Engineer: The target is a sigma-70 family RNA polymerase sigma factor from Eubacteriales, possibly just one domain of it: MNISDKNITTLLESRNEQALKLLSEKYGGLCSSISYNVLGNRSDSEEVTNDTYMKVWNTIPPEKPRSLCAYVAKIVRNLSLDKLRYNNRSKRCGETDALLSELEECIPATDNTEKSAENNELKSVLNAFLAQLDERTRKIFVLRYFACYSIADISERLAITETNTTSILNRTRTKLRKYLSDKDVYIQKGE

The starting design is a 65-residue minibinder: SPLTEKEEDKGARIGVALAMIYLKLVENGISKERAKEIIEREINKFKEPMRSHVRRNFELLLKFA

Folding the sequences together gives this model.
């Protein structure tokens, strides 16, 4: 069933609460995906998702976003980041993004006392690595590790098997690890 | 010819996903210039009018971010 963005915005502008039902039906999956990838737990994700619908309801009108999809995505991301910062106020900063955790093996830990020229070199080396990948491999790697897509979602979108997706990711991680080692990009561990 | 409503929805989601990828690349130390180059190559794989529609949604999310 294809729910129209125009219909949703029309209902929002007329203050018809049916808009909230249509928002959840059309954008619930998007909100859940974005919020869970930031927050890492279902309860917080559901709370932020509901807060997103209310934020859209309270801001349209008078807001007139040129893309409802982009507007919803921006709101849920911002609310998720706000929630993450609130959750972490009494503990050390750290990633809750599972994809970043999978990359930690390949990227040396940084000295947390200061950011240095080593960070700029790491950025340059990583850019050069991503440029060496063929188009399909780069897309798979980026979708998995930077955009928080599941193996199943990537496989469906690219019309390849989950086994193939996993194999490509494993080989690419191995290449990245070797590439970083060959460039002598080391960050002292255990600080 | 114009996009169907289904194609517009798909293109919007793709544009938003690409914006999320761009933001994650920059957060992980990729330069903005290089991250944009990577994303632009992916956008350019689409034919018009989908390409412009995808690019518009990518840009709109970043404007709000």
């Amino acid at each position: 069933m294809n729910i129209s963005d125009k219909n949703i915005t029309t209902l929002l502008e007329s203050r018809n609460e049916q808009a909230l039902k249509l928002l959840s039906e059309k954008y619930g999956g998007l909100c859940s995906s974005i919020s869970y990838n930031v927050l890492g737990n279902r309860s917080d994700s559901e709370e932020v998702t509901n807060d997103t619908y209310m934020k859209v309801w309270n801001t349209i009108p008078p807001e007139k976003p040129r893309s409802l999809c982009a507007y919803v995505a921006k709101i849920v991301r911002n609310l998720s980041l706000d929630k993450l910062r609130y959750n972490n106020r009494s503990k050390r900063c750290g990633e809750t993004d599972a994809l970043l955790s999978e990359l930690e093996e390949c990227i040396p830990a940084t000295d947390n006392t200061e950011k240095s020229a080593e960070n700029n070199e790491l950025k340059s080396v990583l850019n050069a690595f991503l440029a060496q990948l063929d188009e399909r491999t780069r897309k798979i790697f980026v979708l998995r590790y930077f955009a928080c897509y599941s193996i199943a979602d990537i496989s469906e979108r690219l019309a390849i098997t989950e086994t193939n997706t996993t194999s490509i990711l494993n080989r690419t991680r191995t290449k990245l690890r070797k590439y970083l080692s060959d460039k002598d990009v080391y960050i002292q561990k255990g600080e | 010819s114009p996009l169907t409503e289904k194609e517009e929805d798909k293109g919007a989601r793709i544009g938003v996903a690409l914006a999320m990828i761009y933001l994650k690349l920059v957060e992980n130390g990729i330069s903005k210039e290089r991250a944009k180059e990577i994303i632009e190559r992916e956008i350019n794989k689409f034919k018009e009018p989908m390409r412009s529609h995808v690019r518009r949604n990518f840009e709109l999310l970043l404007k709000f971010a």

How does it sit?

Analyst: All structures and shifts in binding here come from computation, not measurement. Along binder helix 1, Ala12, Val16, Met20 and Leu23 cover a target patch formed by Ile34, Cys69, Ala70, Ala73 and Arg77. Binder Glu5 hydrogen-bonds to target Ser4, and Arg13 to the backbone of target Lys26. Binder Asp9 forms a salt bridge with Lys26, though it lies near the target's negative Asp5, and binder Glu27 pairs with Arg77.

From helix 3, Asn57 hydrogen-bonds to target Ser67 and Leu60 leans on target Arg66. In the binder's tail, Phe64 rests against target Tyr71 and Lys74.

Engineer: What about valine in place of Ala17 and tyrosine in place of Ile30?

Analyst: Neither Ala17, in helix 1, nor Ile30, in the following loop, keeps contact with the target. The mutant underperforms badly in silico. It has no reliable pose, so contacts cannot explain why, though the larger side chains may disturb the binder's own fold.

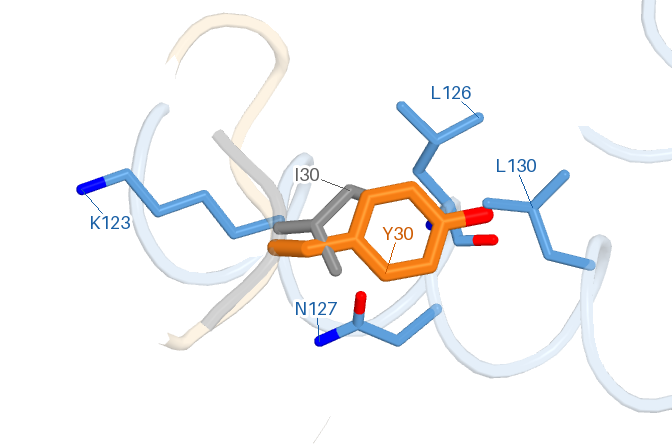
Tyrosine (orange) in place of Ile30 (gray), overlaid on the starting pose, with target Lys123, Leu126, Asn127 and Leu130 in blue. The close-ups each come from a single predicted structure, whose polar contacts are dashed; the description keeps to bonds found in a majority of the models.

Engineer: And tyrosine in place of Asp9, with glutamine in place of Phe64?

Analyst: Asp9 pairs with target Lys26, while Phe64 touches target Tyr71 and Lys74. These changes are predicted to be very harmful, and the binder's placement becomes uncertain. Losing the aspartate's salt bridge could contribute, but the two effects cannot be separated.

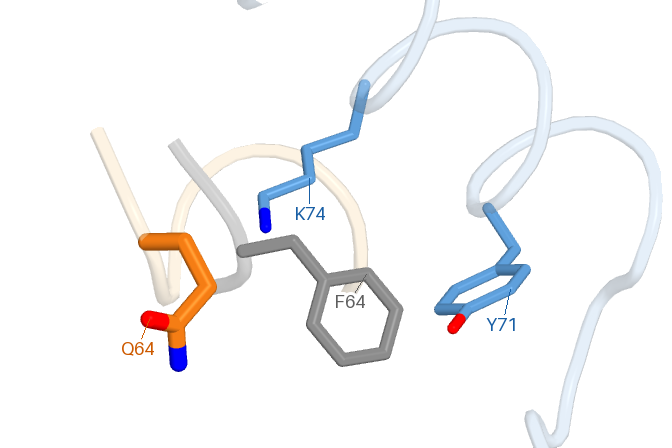
Glutamine in place of Phe64, overlaid on the starting pose beside target Tyr71 and Lys74.

Engineer: Suppose it has glutamate in place of Asp9 and tyrosine in place of Ile21.

Analyst: Asp9 sits near target Lys26 and Asp5, and Ile21, also in helix 1, has no lasting target partner. This mutant falls far below the start in silico, so the start remains the current lead. No dependable pose emerges. Glutamate keeps the charge, so its extra length or the tyrosine's bulk may be responsible.

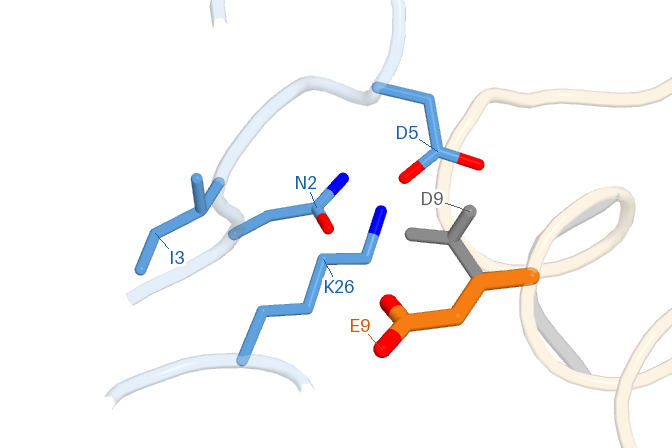
Glutamate in place of Asp9, overlaid on the starting pose near target Asp5 and Lys26.

Engineer: How does tyrosine in place of Leu23 fare, with aspartate in place of Ala65?

Analyst: Leu23 lies against target Arg77, and Ala65, the binder's last residue, grazes target Lys74. The mutant outperforms the start in silico and becomes the current lead. In its shifted pose, Tyr23 still meets Arg77, Asp65 has no steady partner, and binder Arg13 gains contact with target Cys69. An aromatic ring may suit arginine's flat charged group, although neither change is assessed alone.

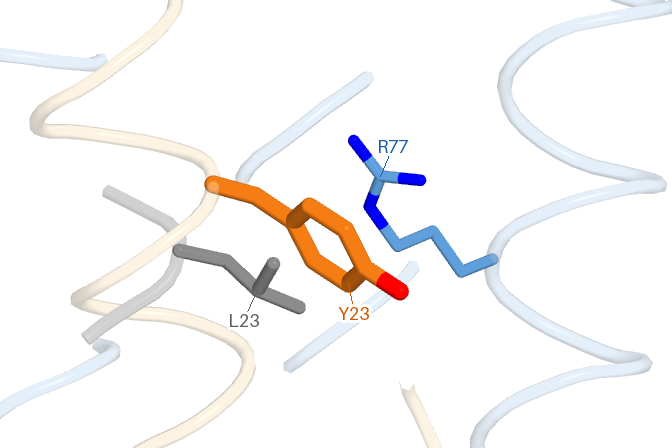
Tyrosine in place of Leu23, with target Arg77.

Engineer: What happens with glutamate in place of Arg56 and valine in place of Leu61?

Analyst: Both are in helix 3. In the current lead, Arg56 is near the target's likewise positive Arg66, and Leu61 touches target Ala70, Ala73 and Lys74. The pair is predicted to be helpful and is carried forward. The binder shifts, Glu56 forms a salt bridge with Arg66, and Val61 touches only Ala70. Turning repulsion into attraction is a likely reason, though valine may contribute.

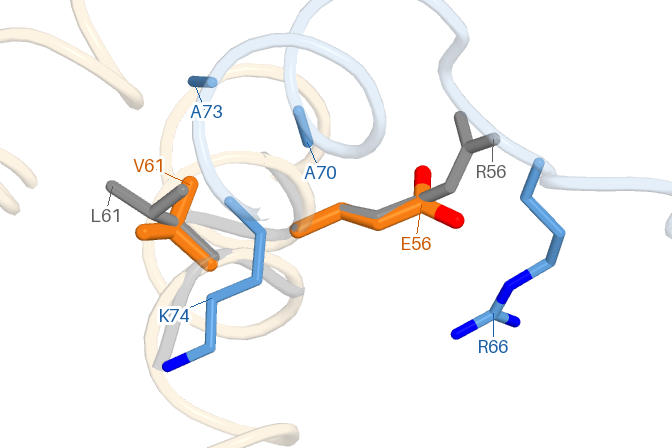
Glutamate in place of Arg56 and valine in place of Leu61, with the old binder overlaid on the new pose, near target Arg66, Ala70, Ala73 and Lys74.

Engineer: And proline in place of Asp9, with leucine in place of Phe64?

Analyst: Asp9 still bridges to target Lys26, and Phe64 now rests on target Lys74 alone. In silico, this mutant underperforms by a wide margin. It adopts a different pose, where Leu64 still reaches Lys74 but Pro9 has no stable contact. Proline removes the salt bridge and may also distort helix 1.

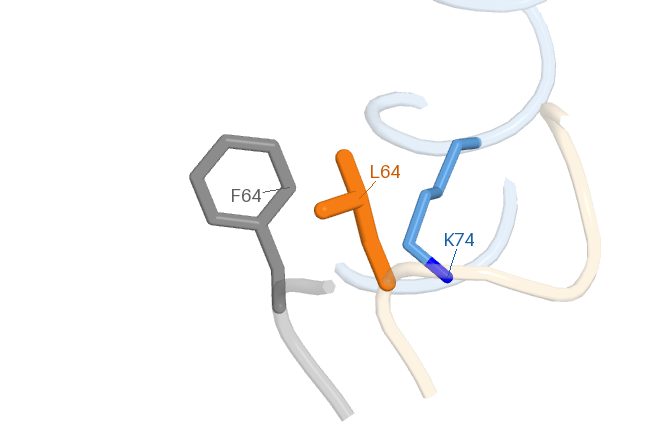
Leucine in place of Phe64, with target Lys74.

Engineer: What about lysine in place of Glu33 and aspartate in place of Glu42?

Analyst: Both glutamates are in helix 2, without regular target contact. The changes are predicted to be harmless, but bring no gain and are not kept. The pose shifts, yet neither new residue engages the target, which probably explains the tolerance.

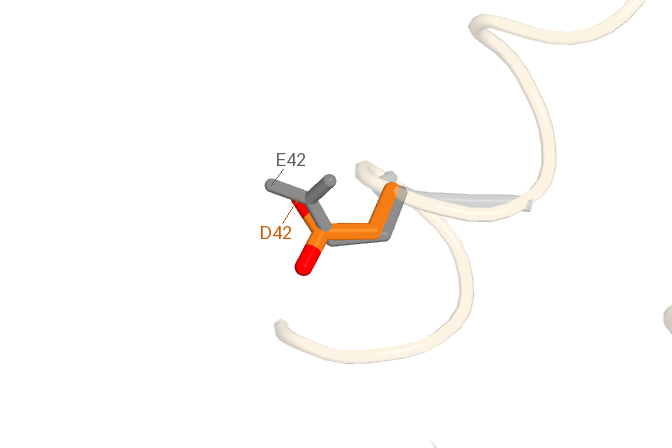
Aspartate in place of Glu42, with the old binder overlaid on the new pose and no target residue near enough to draw.

Engineer: Take tyrosine in place of Arg13 and leucine in place of Met20.

Analyst: Arg13 hydrogen-bonds to the target's Lys26 backbone and lies against its Tyr27 and Cys69. Met20 spans target Ile34 and Arg77. The predicted harm is large. As the binder moves, Tyr13 trades the arginine's contacts for target Leu30, and Leu20 retains only Ile34. Both sites may need a long, flexible side chain to reach their partners.

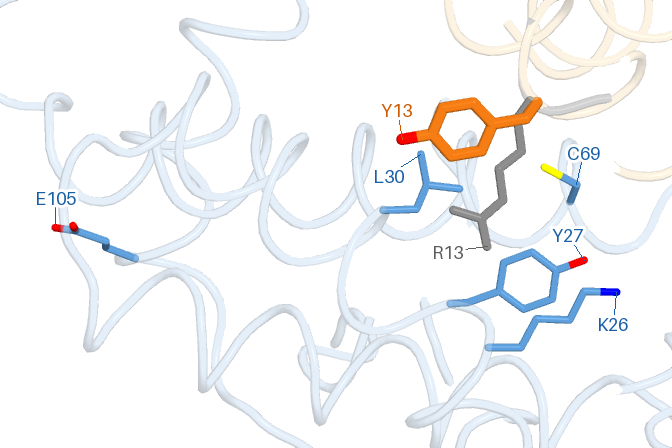
Tyrosine in place of Arg13, near target Lys26, Tyr27, Leu30 and Cys69.

Engineer: How about histidine in place of Arg34 and leucine in place of Asn57?

Analyst: Binder Arg34, in helix 2, has no steady target contact, while Asn57 hydrogen-bonds to target Ser67. The mutant greatly underperforms the current lead in silico. In the shifted pose, His34 stays unengaged and Leu57 touches target Ser67 and Ala70. Leucine's side chain cannot hydrogen-bond, and nonpolar contact seems a poor substitute here.

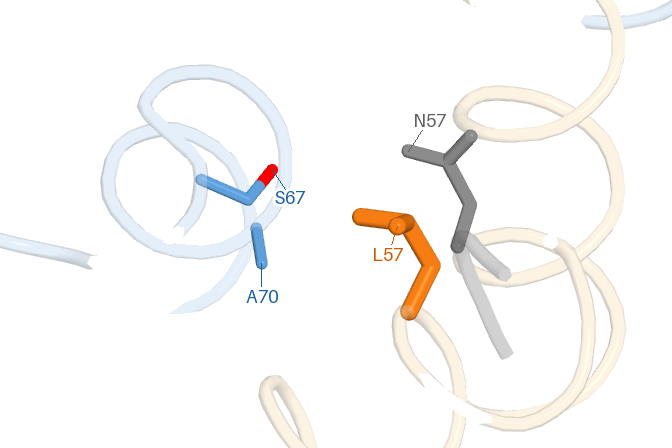
Leucine in place of Asn57, with target Ser67 and Ala70.

Engineer: And valine in place of Ile38, with glutamate in place of Asp65?

Analyst: Ile38, in helix 2, has no consistent target partner, and Asp65 only brushes target Lys74. The result is about level in silico, so the current lead stands. The pose shifts, and neither replacement holds a contact. These conservative changes probably leave the important interactions alone.

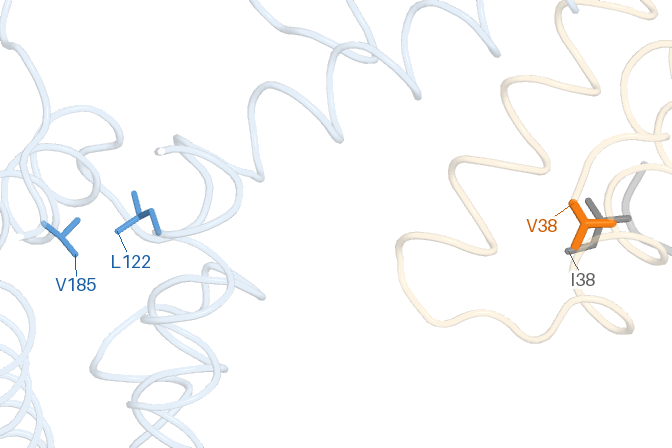
Valine in place of Ile38, with target Leu122 and Val185.

Engineer: What of methionine in place of Ile21 and glycine in place of Phe64?

Analyst: Ile21 makes no lasting target contact, and Phe64 leans on target Lys74. This mutant outperforms the current lead in silico and replaces it. The binder shifts, with Met21 unengaged and Gly64 hardly reaching Lys74, so the contacts do not explain the gain. The ring does appear dispensable, which casts suspicion on the Asp9 changes in the earlier mutants that altered both positions.

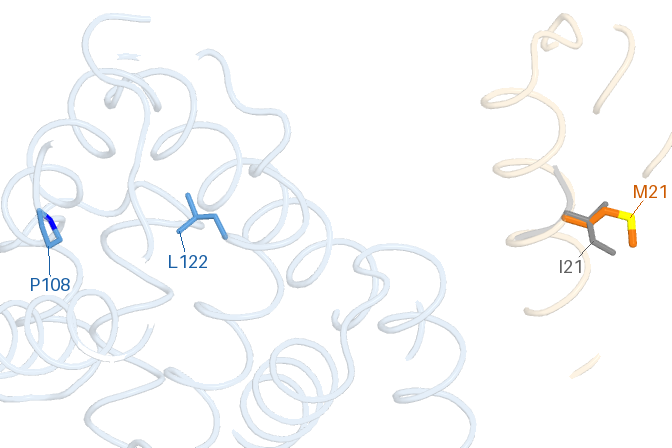
Methionine in place of Ile21, with target Pro108 and Leu122.

Engineer: Suppose tyrosine in place of Arg13 comes with phenylalanine in place of Tyr23.

Analyst: Arg13 holds the target's Lys26 backbone, Tyr27 and Cys69, while Tyr23 lies on target Arg77. The combination is predicted to be harmful. Phe23 keeps the Arg77 contact, but the pose shifts, and binder Tyr13 and Val16 both meet target Leu30. Both Tyr13 mutants lose the backbone hydrogen bond, making that a plausible shared cause.

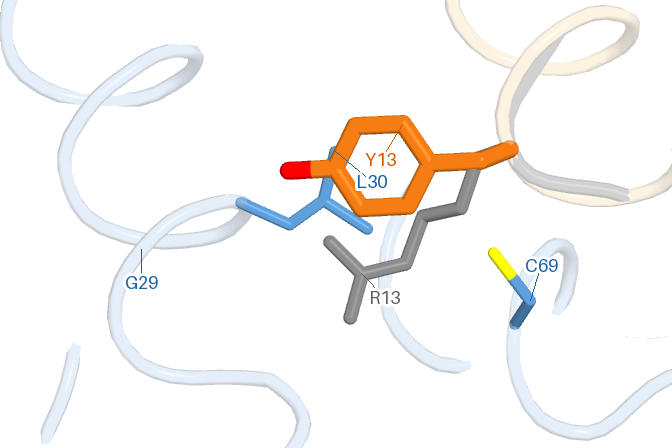
Tyrosine in place of Arg13, with the old binder overlaid on the new pose, near target Gly29, Leu30 and Cys69.

Engineer: And isoleucine in place of Glu5, with arginine in place of Tyr23?

Analyst: Binder Glu5 hydrogen-bonds to target Ser4, and Tyr23 covers target Arg77. The mutant underperforms severely in silico. Ile5 loses Ser4, and Arg23 sets a positive charge against Arg77. The lost bond, the repulsion or both probably outweigh a contact that binder Met20 gains with target Ala73 as the pose shifts.

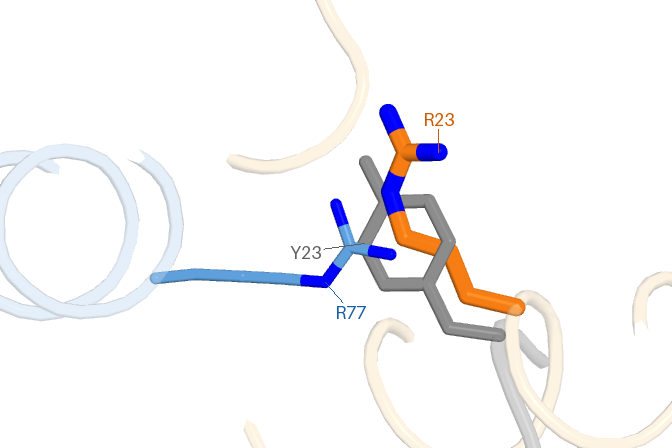
Arginine in place of Tyr23, with target Arg77.

Engineer: What about glutamate in place of Asp9 and tyrosine in place of Val61?

Analyst: Asp9 pairs with target Lys26, and Val61 sits on target Ala70. These changes are predicted to be very harmful, leaving no trustworthy pose. Tyrosine may crowd the interface. Both Glu9 mutants fare poorly, however, so side-chain length at position 9 may matter too.

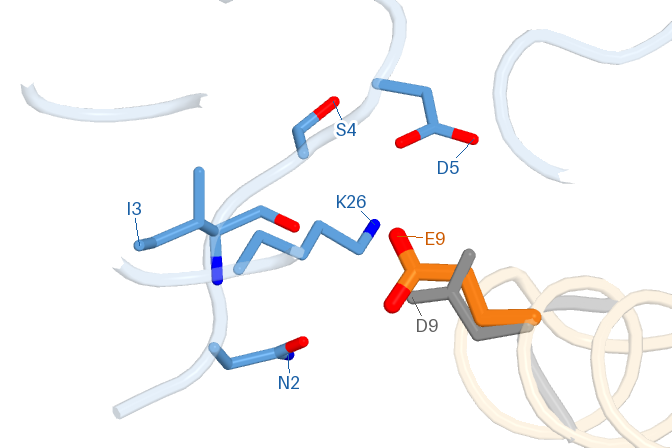
Glutamate in place of Asp9, overlaid on the current lead's pose near target Ser4, Asp5 and Lys26.

Engineer: How does histidine in place of Leu60 do, with glutamine in place of Lys63?

Analyst: Leu60 now touches target Ala70, and the backbone of Lys63, in the tail, hydrogen-bonds to target Lys74. In silico, the mutant underperforms. Both contacts survive a shift in pose, so they offer no clear explanation. The more polar histidine may suit alanine's methyl group less well.

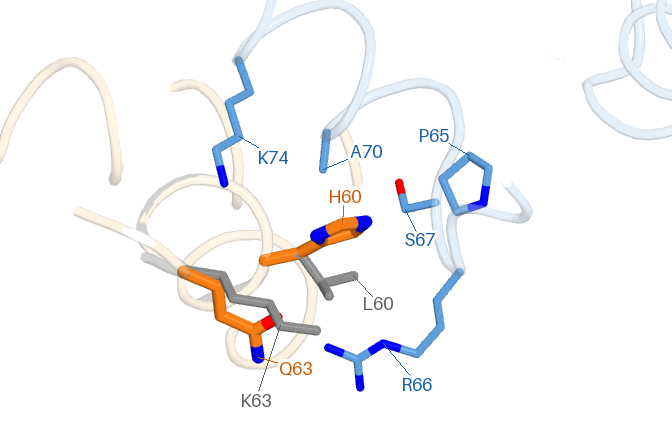
Histidine in place of Leu60 and glutamine in place of Lys63, with the old binder overlaid on the new pose, near target Arg66, Ser67, Ala70 and Lys74.

Engineer: Which design comes out best overall?

Analyst: The one carrying Met21, Tyr23, Glu56, Val61, Gly64 and Asp65: SPLTEKEEDKGARIGVALAMMYYKLVENGISKERAKEIIEREINKFKEPMRSHVRENFELVLKGD

It far outperforms the start in silico, and its interface is predicted with confidence.

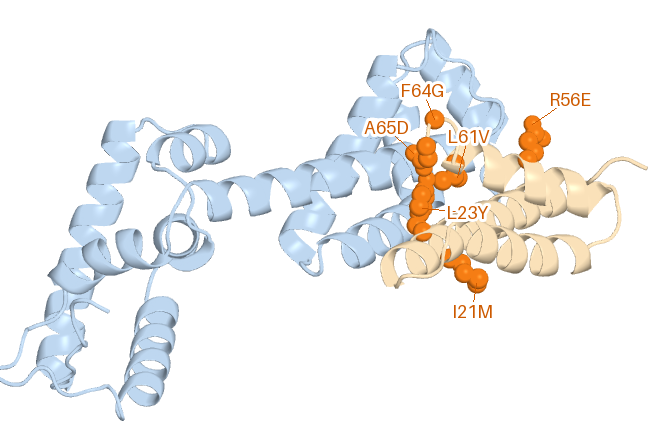
The final complex, with the target pale blue, the binder pale orange and side chains that differ from the start as orange spheres.

Engineer: What does this target want from a binder?

Analyst: The predictions favor a nonpolar center, with binder Ala12, Val16, Met20, Leu60 and Val61 over target Ile34, Cys69, Ala70 and Ala73. Around it they favor acidic partners for the target's positive residues: Asp9 for Lys26, Glu56 for Arg66, and Glu27 for Arg77, which also takes the ring of binder Tyr23. They also favor hydrogen bonds from binder Glu5 to target Ser4, Arg13 to the Lys26 backbone, and Asn57 to Ser67, while the binder's backbone at position 63 holds target Lys74. Position 64 needs no large side chain, and binder positions 33, 38, 42 and 65 appear tolerant.

Because the changes come in pairs, each preference is an inference. With that caution, the predictions argue against replacing Asp9, giving up the hydrogen bonds at binder positions 5, 13 and 57, placing positive charge beside target Arg66 or Arg77, and putting rings at binder positions 60 and 61.